Designing a nanobody against holo-[acyl-carrier-protein] synthase

The target is holo-[acyl-carrier-protein] synthase from an Actinomycetes bacterium: MSQLPGVGIDLLEISRLEVALKRRPGLKLRLFDPGEIEFCERSRRPARQLATRFCAKEATIKALGLRSANMRDIVVCGGGMEPPRILLKGHAARVARDNGVSVSISLTHERGMAAAVAVTTRP

The starting nanobody, numbered sequentially along its chain, is: QVQLAETGGGLVQPGGARTLSCAASESIFRSYTMGWYRQAPGKPRELVAEINTYGSTIYGDSLKGRFTISRDNAANTVNLQMNNLAPEDTALYYCNADLFTSSGDYEYWGQGTQVTVSS

A model of the two together, with the target as the first chain:
């Protein structure tokens, strides 16, 4: 449909997320699926891994044209031996399904910044 | 101007029940994740429950299903039903409204309402 934006990008200073997570202990569970937390916390520096995944969720929301979404409904899978991908649940999944699209992502970080891009694709 | 107003605290006997309510402005209620935190003396503040604008909920680990959070869209309130209260539930309960984005971190807290469960 011509009404979806089709692309989203997000950029985040990693330390902003790190400080927020320390200050508000419940925020981590609000933003991340338990599997994402487990994966990211295997890293010596989980803040970078969490920040890129936050960016991926925000970019996905933008690509799907959502005003807001439950961040737990947008799950980043993979990122170890395989490329990261998005699993959608709830309202985000319904929007993607109703428009016949999937969401593809790419993540990166550099010098204290995390970034992600999300694009909608047709199968 | 007061952004979040809590009501419903007070003294409760063990095994009792109580409902806390948090009123918010329409703009906060429509856009922010709202919830409840609590802080007992000498302990860190902990998440009790939160609910987003789509009705999705998250509960703190220690509640054993005794607490339920809900939204009342007509009243612009978020309510916490607490059942089977025990002395360890004694705490100052805070309403929270929260929106974390890449462009900003927006947060409101209520003044807190005391719940005391007599032993």
């Amino acid at each position: 449909m011509s009404q979806l934006p089709g692309v989203g990008i997000d950029l985040l200073e990693i330390s902003r997320l790190e400080v927020a997570l320390k200050r508000r202990p419940g925020l981590k569970l609000r933003l991340f699926d338990p599997g994402e937390i487990e994966f990211c916390e295997r890293s010596r520096r989980p803040a970078r891994q969490l920040a890129t995944r936050f960016c991926a969720k925000e970019a996905t929301i933008k690509a799907l044209g959502l005003r807001s979404a439950n961040m737990r409904d947008i799950v980043v899978c993979g990122g170890g031996m395989e490329p990261p991908r998005i699993l959608l649940k709830g309202h985000a999944a319904r929007v993607a399904r109703d428009n016949g699209v999937s969401v593809s992502i790419s993540l990166t970080h550099e010098r204290g910044m995390a970034a992600a891009v999300a694009v909608t694709t047709r199968p | 101007q007061v952004q979040l107003a809590e009501t419903g605290g007070g003294l409760v006997q063990p095994g009792g029940a109580r409902t806390l309510s948090c009123a918010a402005s329409e703009s906060i209620f429509r856009s922010y994740t709202m919830g409840w935190y609590r802080q007992a003396p000498g302990k860190p503040r902990e998440l009790v429950a939160e609910i987003n604008t789509y009705g999705s909920t998250i509960y703190g680990d220690s509640l054993k299903g005794r607490f339920t959070i809900s939204r009342d869209n007509a009243a612009n309130t978020v309510n916490l039903q607490m059942n089977n209260l025990a002395p360890e539930d004694t705490a100052l309960y805070y309403c929270n409204a929260d929106l974390f984005t890449s462009s900003g971190d927006y947060e409101y807290w209520g003044q807190g309402t005391q719940v005391t469960v007599s032993s």

All structures and outcomes here are computed predictions, not measurements.

1. Q: In the nanobody's CDR3, D105 forms salt bridges with the target's R23 and R24. What does D105E do?

A: The design ranks about the same, so the starting sequence remains the working design. E105 keeps the bridge to R24 but loses R23, while the binder's S102 now packs against the target's L12. Either acid seems acceptable beside these arginines.

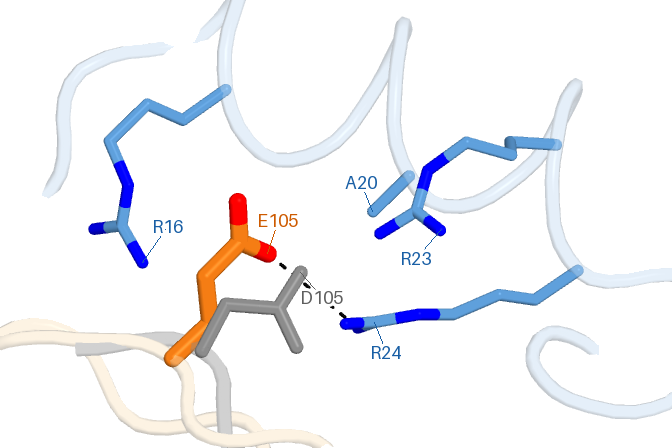
D105E beside target R16, A20, R23 and R24, with the old side chain gray, the new one orange and the target blue. Here and below, any dashes link polar atoms that lie close in one sampled model; some don't hold up in repeat predictions, and the text doesn't count them.

2. Q: N96, also in CDR3, only grazes the target's R30, while D105 pairs with R23 and R24. How does N96I+D105E compare?

A: It ranks better and becomes the working design. I96 lightly touches the target's R24, and E105 bridges R16 and R24. Since D105E alone makes little difference, the gain probably comes from N96I, alone or in concert with it. Isoleucine may suit the hydrocarbon stem of R24.

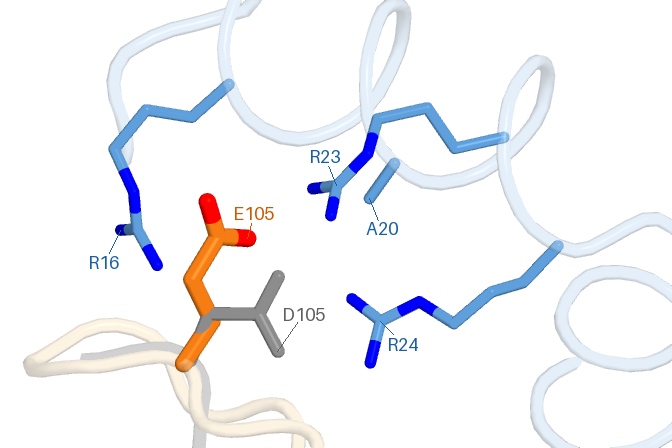
D105E with target R16, A20, R23 and R24.

3. Q: In CDR3, the backbone of T101 hydrogen-bonds to the target's R16, which G104 just brushes. What follows from T101W+G104D?

A: Predicted binding is far weaker, and both swaps are dropped. The model cannot place this binder reliably, so there are no new contacts to read. A bulky tryptophan or the loss of a flexible glycine could distort the loop beside R16.

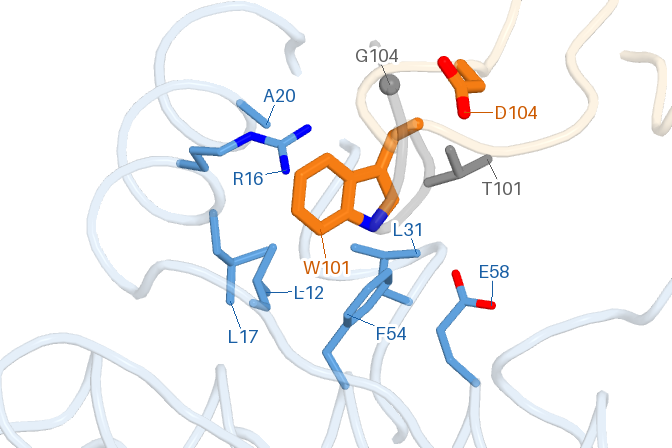
T101W+G104D with target residues including L12, R16, L17 and A20.

4. Q: F100 in CDR3 rests against the target's R16, L17, A20, L27 and F54. Nearby, S102 hydrogen-bonds to the target's D10, packs on L12 and reaches R16 through its backbone. How does F100E+S102H fare?

A: It scores far below the working design and is set aside, with no trustworthy complex predicted. A charge in the largely hydrophobic pocket around F100 is likely to be costly, although histidine may also fit poorly in place of the small serine.

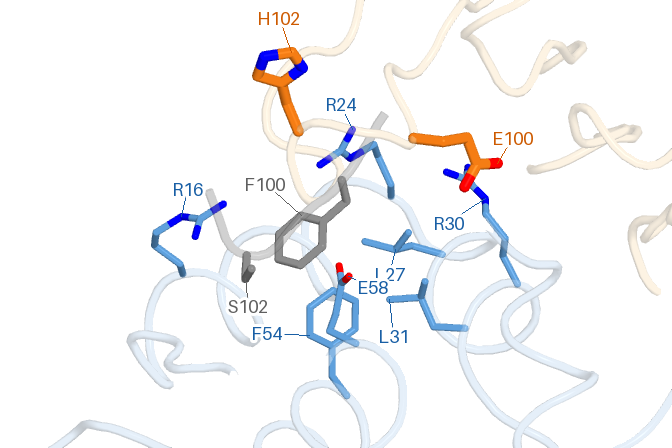
F100E+S102H laid onto the earlier design's pose, with target residues including R16, L27 and F54.

5. Q: Y32 in CDR1 makes no lasting contact with the target. What happens with Y32G?

A: Predicted affinity is higher, and the swap joins the working design. G32 makes no steady contact either. Elsewhere, the binder's framework residue L47 settles against the target's G26, and the binder's S56 loses its hydrogen bond to the target's N70. The effect looks indirect, perhaps through a change in the shape of CDR1.

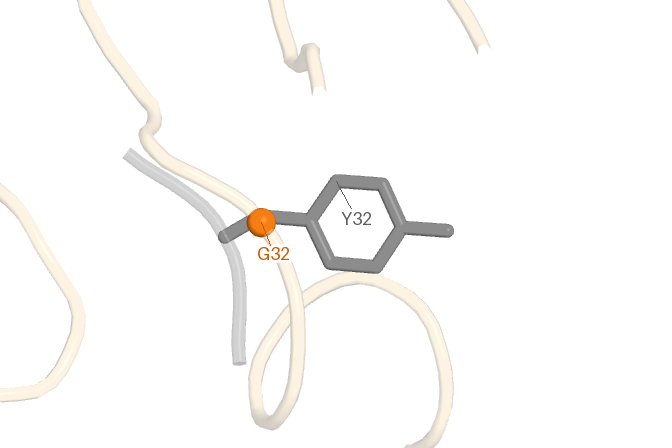
Y32G, with no target residue close enough to be drawn.

6. Q: D98 in CDR3 forms salt bridges with the target's R24 and R30 and packs against R24. What is the effect of D98E?

A: The design ranks far worse, so D98 stays. E98 still bridges both arginines, but its packing shifts to R30. The binder's E50 loses its salt bridge and packing with R30, and L47 leaves G26. Even with new hydrogen bonds elsewhere, the longer acid appears to upset the arrangement around R30.

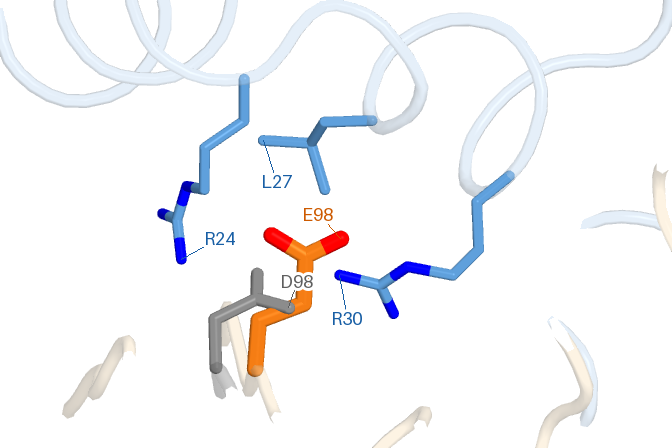
D98E with target R24, L27 and R30.

7. Q: F100 sits in the target's pocket around L17, L27 and F54, while E107 in CDR3 bridges the target's R23 and R24 and packs on R24. Where does F100W+E107D rank?

A: It falls far below the working design, and neither swap is kept. No dependable binding position emerges. Tryptophan may be too large for the pocket, or aspartate too short to reach the arginines; this pair cannot tell us which.

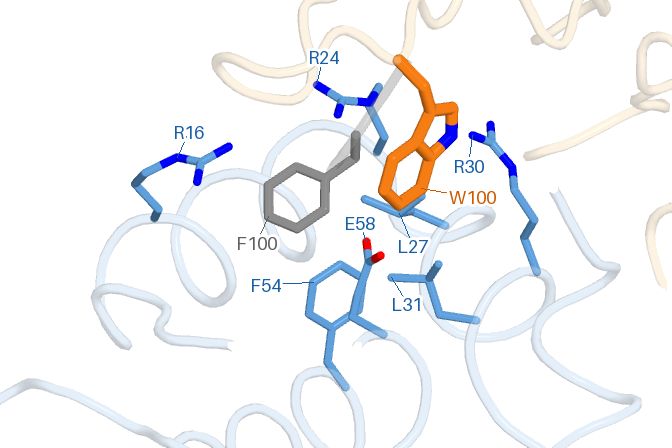
F100W+E107D is represented by F100W, laid onto the earlier design's pose with target residues including R16, L27 and F54.

8. Q: I58 in CDR2 lies against the target's L29 and R30, and S102 hydrogen-bonds to the target's D10 and, by its backbone, R16. What comes of I58V+S102N?

A: Predicted binding is much weaker, and the working design is unchanged. V58 loses that packing and only skims the target's R72, while the binder's L47 comes off G26. N102 keeps the serine's bonds and adds one to the backbone of the target's L11. The lost packing is a plausible cause, though asparagine could carry a cost of its own.

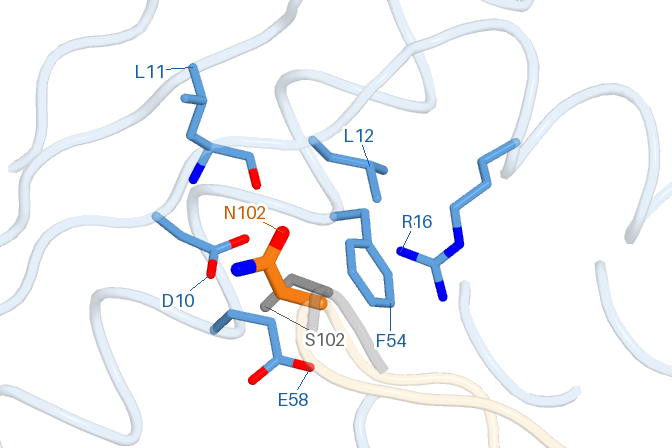
S102N with target D10, L11, L12 and R16.

9. Q: E50 in CDR2 both packs against the target's R30 and forms a salt bridge with it. What does E50Y do?

A: It scores far below the working design, so E50 is retained. Y50 still packs on R30 but cannot balance its charge. The binder's I96 and D98 also stop packing on the target's R24, and L47 leaves G26. This suggests that R30 needs an acidic partner here.

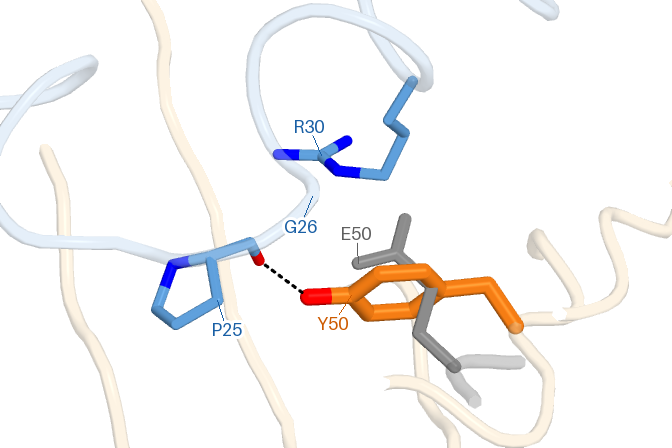
E50Y with target P25, G26 and R30.

10. Q: T33 in CDR1 packs against the target's R30, while Y106 in CDR3 has no consistent contact. How does T33Y+Y106V compare?

A: This design scores above the working design and replaces it. Y33 packs on R30, and V106 makes slight contact with the target's R24. The binder's D98 gains packing on R30, E105 gains it on R24, and the G104 backbone bonds to R16, though E50 packs less on R30. An aromatic ring may suit the flat, charged end of R30, but neither swap is tested alone.

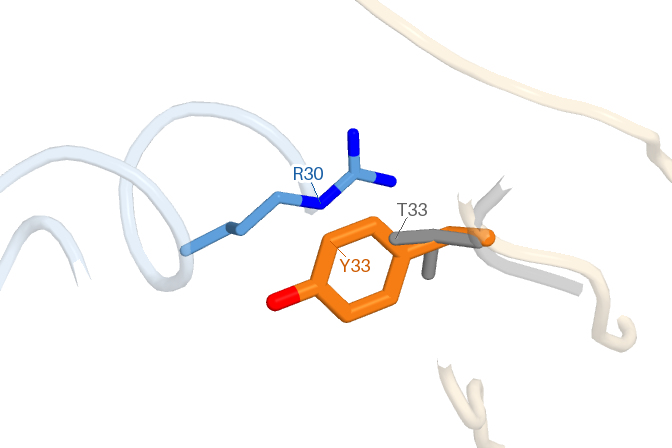
T33Y with target R30.

11. Q: E50 now holds the target's R30 through its salt bridge. What happens with E50P?

A: Predicted affinity is far lower, and the swap is discarded. The binder's placement becomes uncertain. Like tyrosine, proline removes the charge that pairs with R30, and it may also strain the binder's backbone.

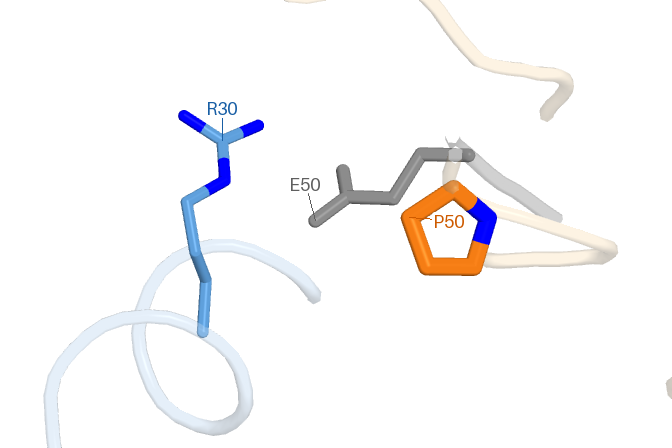
E50P laid onto the earlier design's pose, with target R30.

12. Q: In CDR3, S102 hydrogen-bonds to the target's D10 and uses its backbone to bond with R16 and E58, while S103 barely reaches R16. How does S102G+S103G fare?

A: It ranks far worse and yields no reliable complex, so both serines stay. Glycine has no hydroxyl to offer D10, and the swaps create a run of glycines with G104 that may leave the loop too flexible.

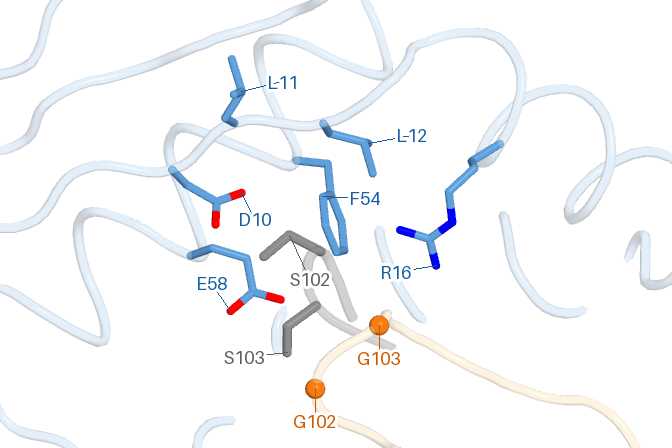
S102G+S103G laid onto the earlier design's pose, with target residues including D10, R16 and E58.

13. Q: Y33 packs on the target's R30, and D98 both packs against and bridges R24 and R30. What is the result of Y33W+D98W?

A: Predicted binding is far weaker, and neither swap carries forward. W33 still packs on R30 and W98 lies against L27 and R30, but the salt bridges from position 98 are gone. The binder's framework residues Y37 and L47 also lose their contacts around the target's R24 and G26. Together with D98E, this suggests that position 98 needs both charge and small size, though W33 may share the blame.

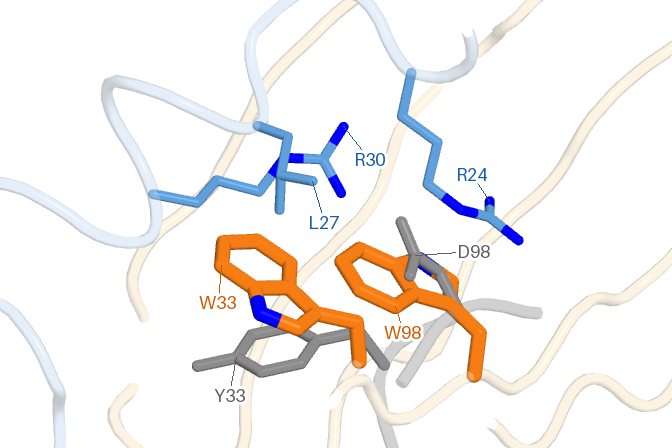
Y33W+D98W with target R24, L27 and R30.

14. Q: Y54 in CDR2 only brushes the target's R67 and S68, while the T101 backbone bonds to the target's R16. Where does Y54W+T101P rank?

A: It ranks far below the working design, which stands. The prediction settles on no convincing arrangement. Proline lacks a backbone NH and restricts the chain, so it could reshape CDR3 next to F100, but the part played by W54 is unknown.

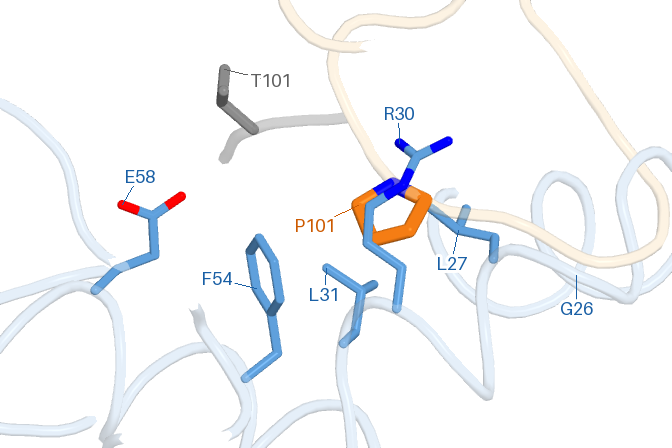
T101P laid onto the earlier design's pose, with target residues including L27, F54 and E58.

15. Q: I58 in CDR2 packs against the target's R30. What does I58Y do?

A: The design scores far below the working design, so I58 remains. Its position on the target cannot be predicted with confidence. Tyrosine may crowd the space beside R30; given the packing lost in the valine design, isoleucine seems a close fit.

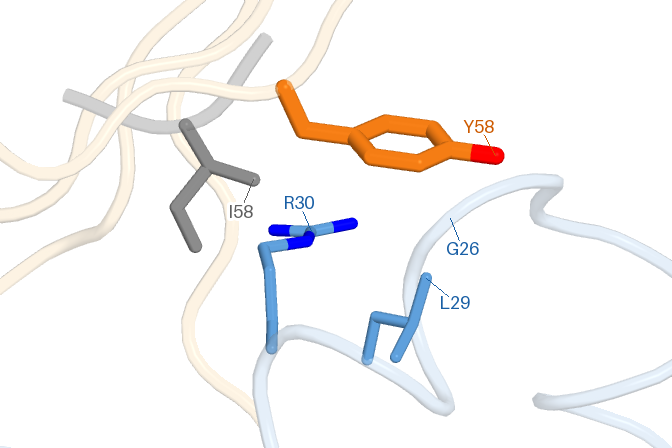
I58Y with target G26, L29 and R30.

16. Q: F100 now contacts the target's L12, R16, L17, A20, L27 and F54. What follows from F100I?

A: Predicted affinity is much lower, and F100 is kept. Again there is no credible placement. This single swap suggests that hydrophobicity is not enough: the pocket seems to favor the size and flat shape of phenylalanine, consistent with the poor designs containing E100 and W100.

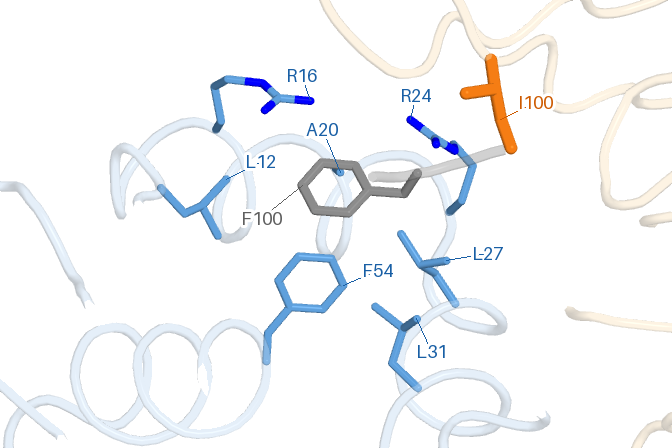
F100I laid onto the earlier design's pose, with target residues including L12, R16, A20, L27 and F54.

The best overall is design 10, which carries Y32G+T33Y+N96I+D105E+Y106V. It ranks far better than the start and has a confidently predicted interface.

Its sequence is: QVQLAETGGGLVQPGGARTLSCAASESIFRSGYMGWYRQAPGKPRELVAEINTYGSTIYGDSLKGRFTISRDNAANTVNLQMNNLAPEDTALYYCIADLFTSSGEVEYWGQGTQVTVSS

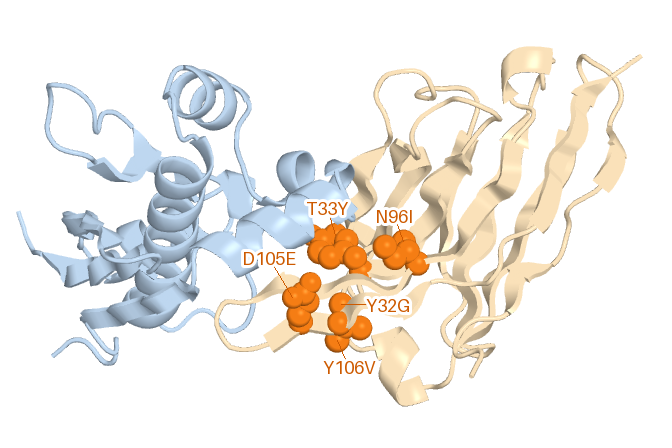
The final complex, with the target pale blue, the binder pale orange and side chains that differ from the start as orange spheres.

The predictions favor a binder that fills the target's hydrophobic pocket and pairs acids with the arginines around it. The binder's F100 occupies the pocket lined by the target's L12, L17, A20, L27 and F54. Beside it, a small polar S102 bonds to the target's D10, and the backbone of T101, S102 and G104 holds the target's R16.

At the target's R30, the favored partners are the acids E50 and D98, with packing from I58 and Y33. The target's R24 pairs with the binder's D98, E105 and E107 and lies against I96, Y37 and W109. E105 also reaches the target's R16, and E107 reaches R23. Away from direct contact, glycine is preferred to tyrosine at binder position 32.

The predictions argue against replacing F100, removing the charge at 50, lengthening D98 or putting tyrosine at 58. Paired swaps also counsel caution with bulk, proline or extra glycines in the binder's 101–104 stretch.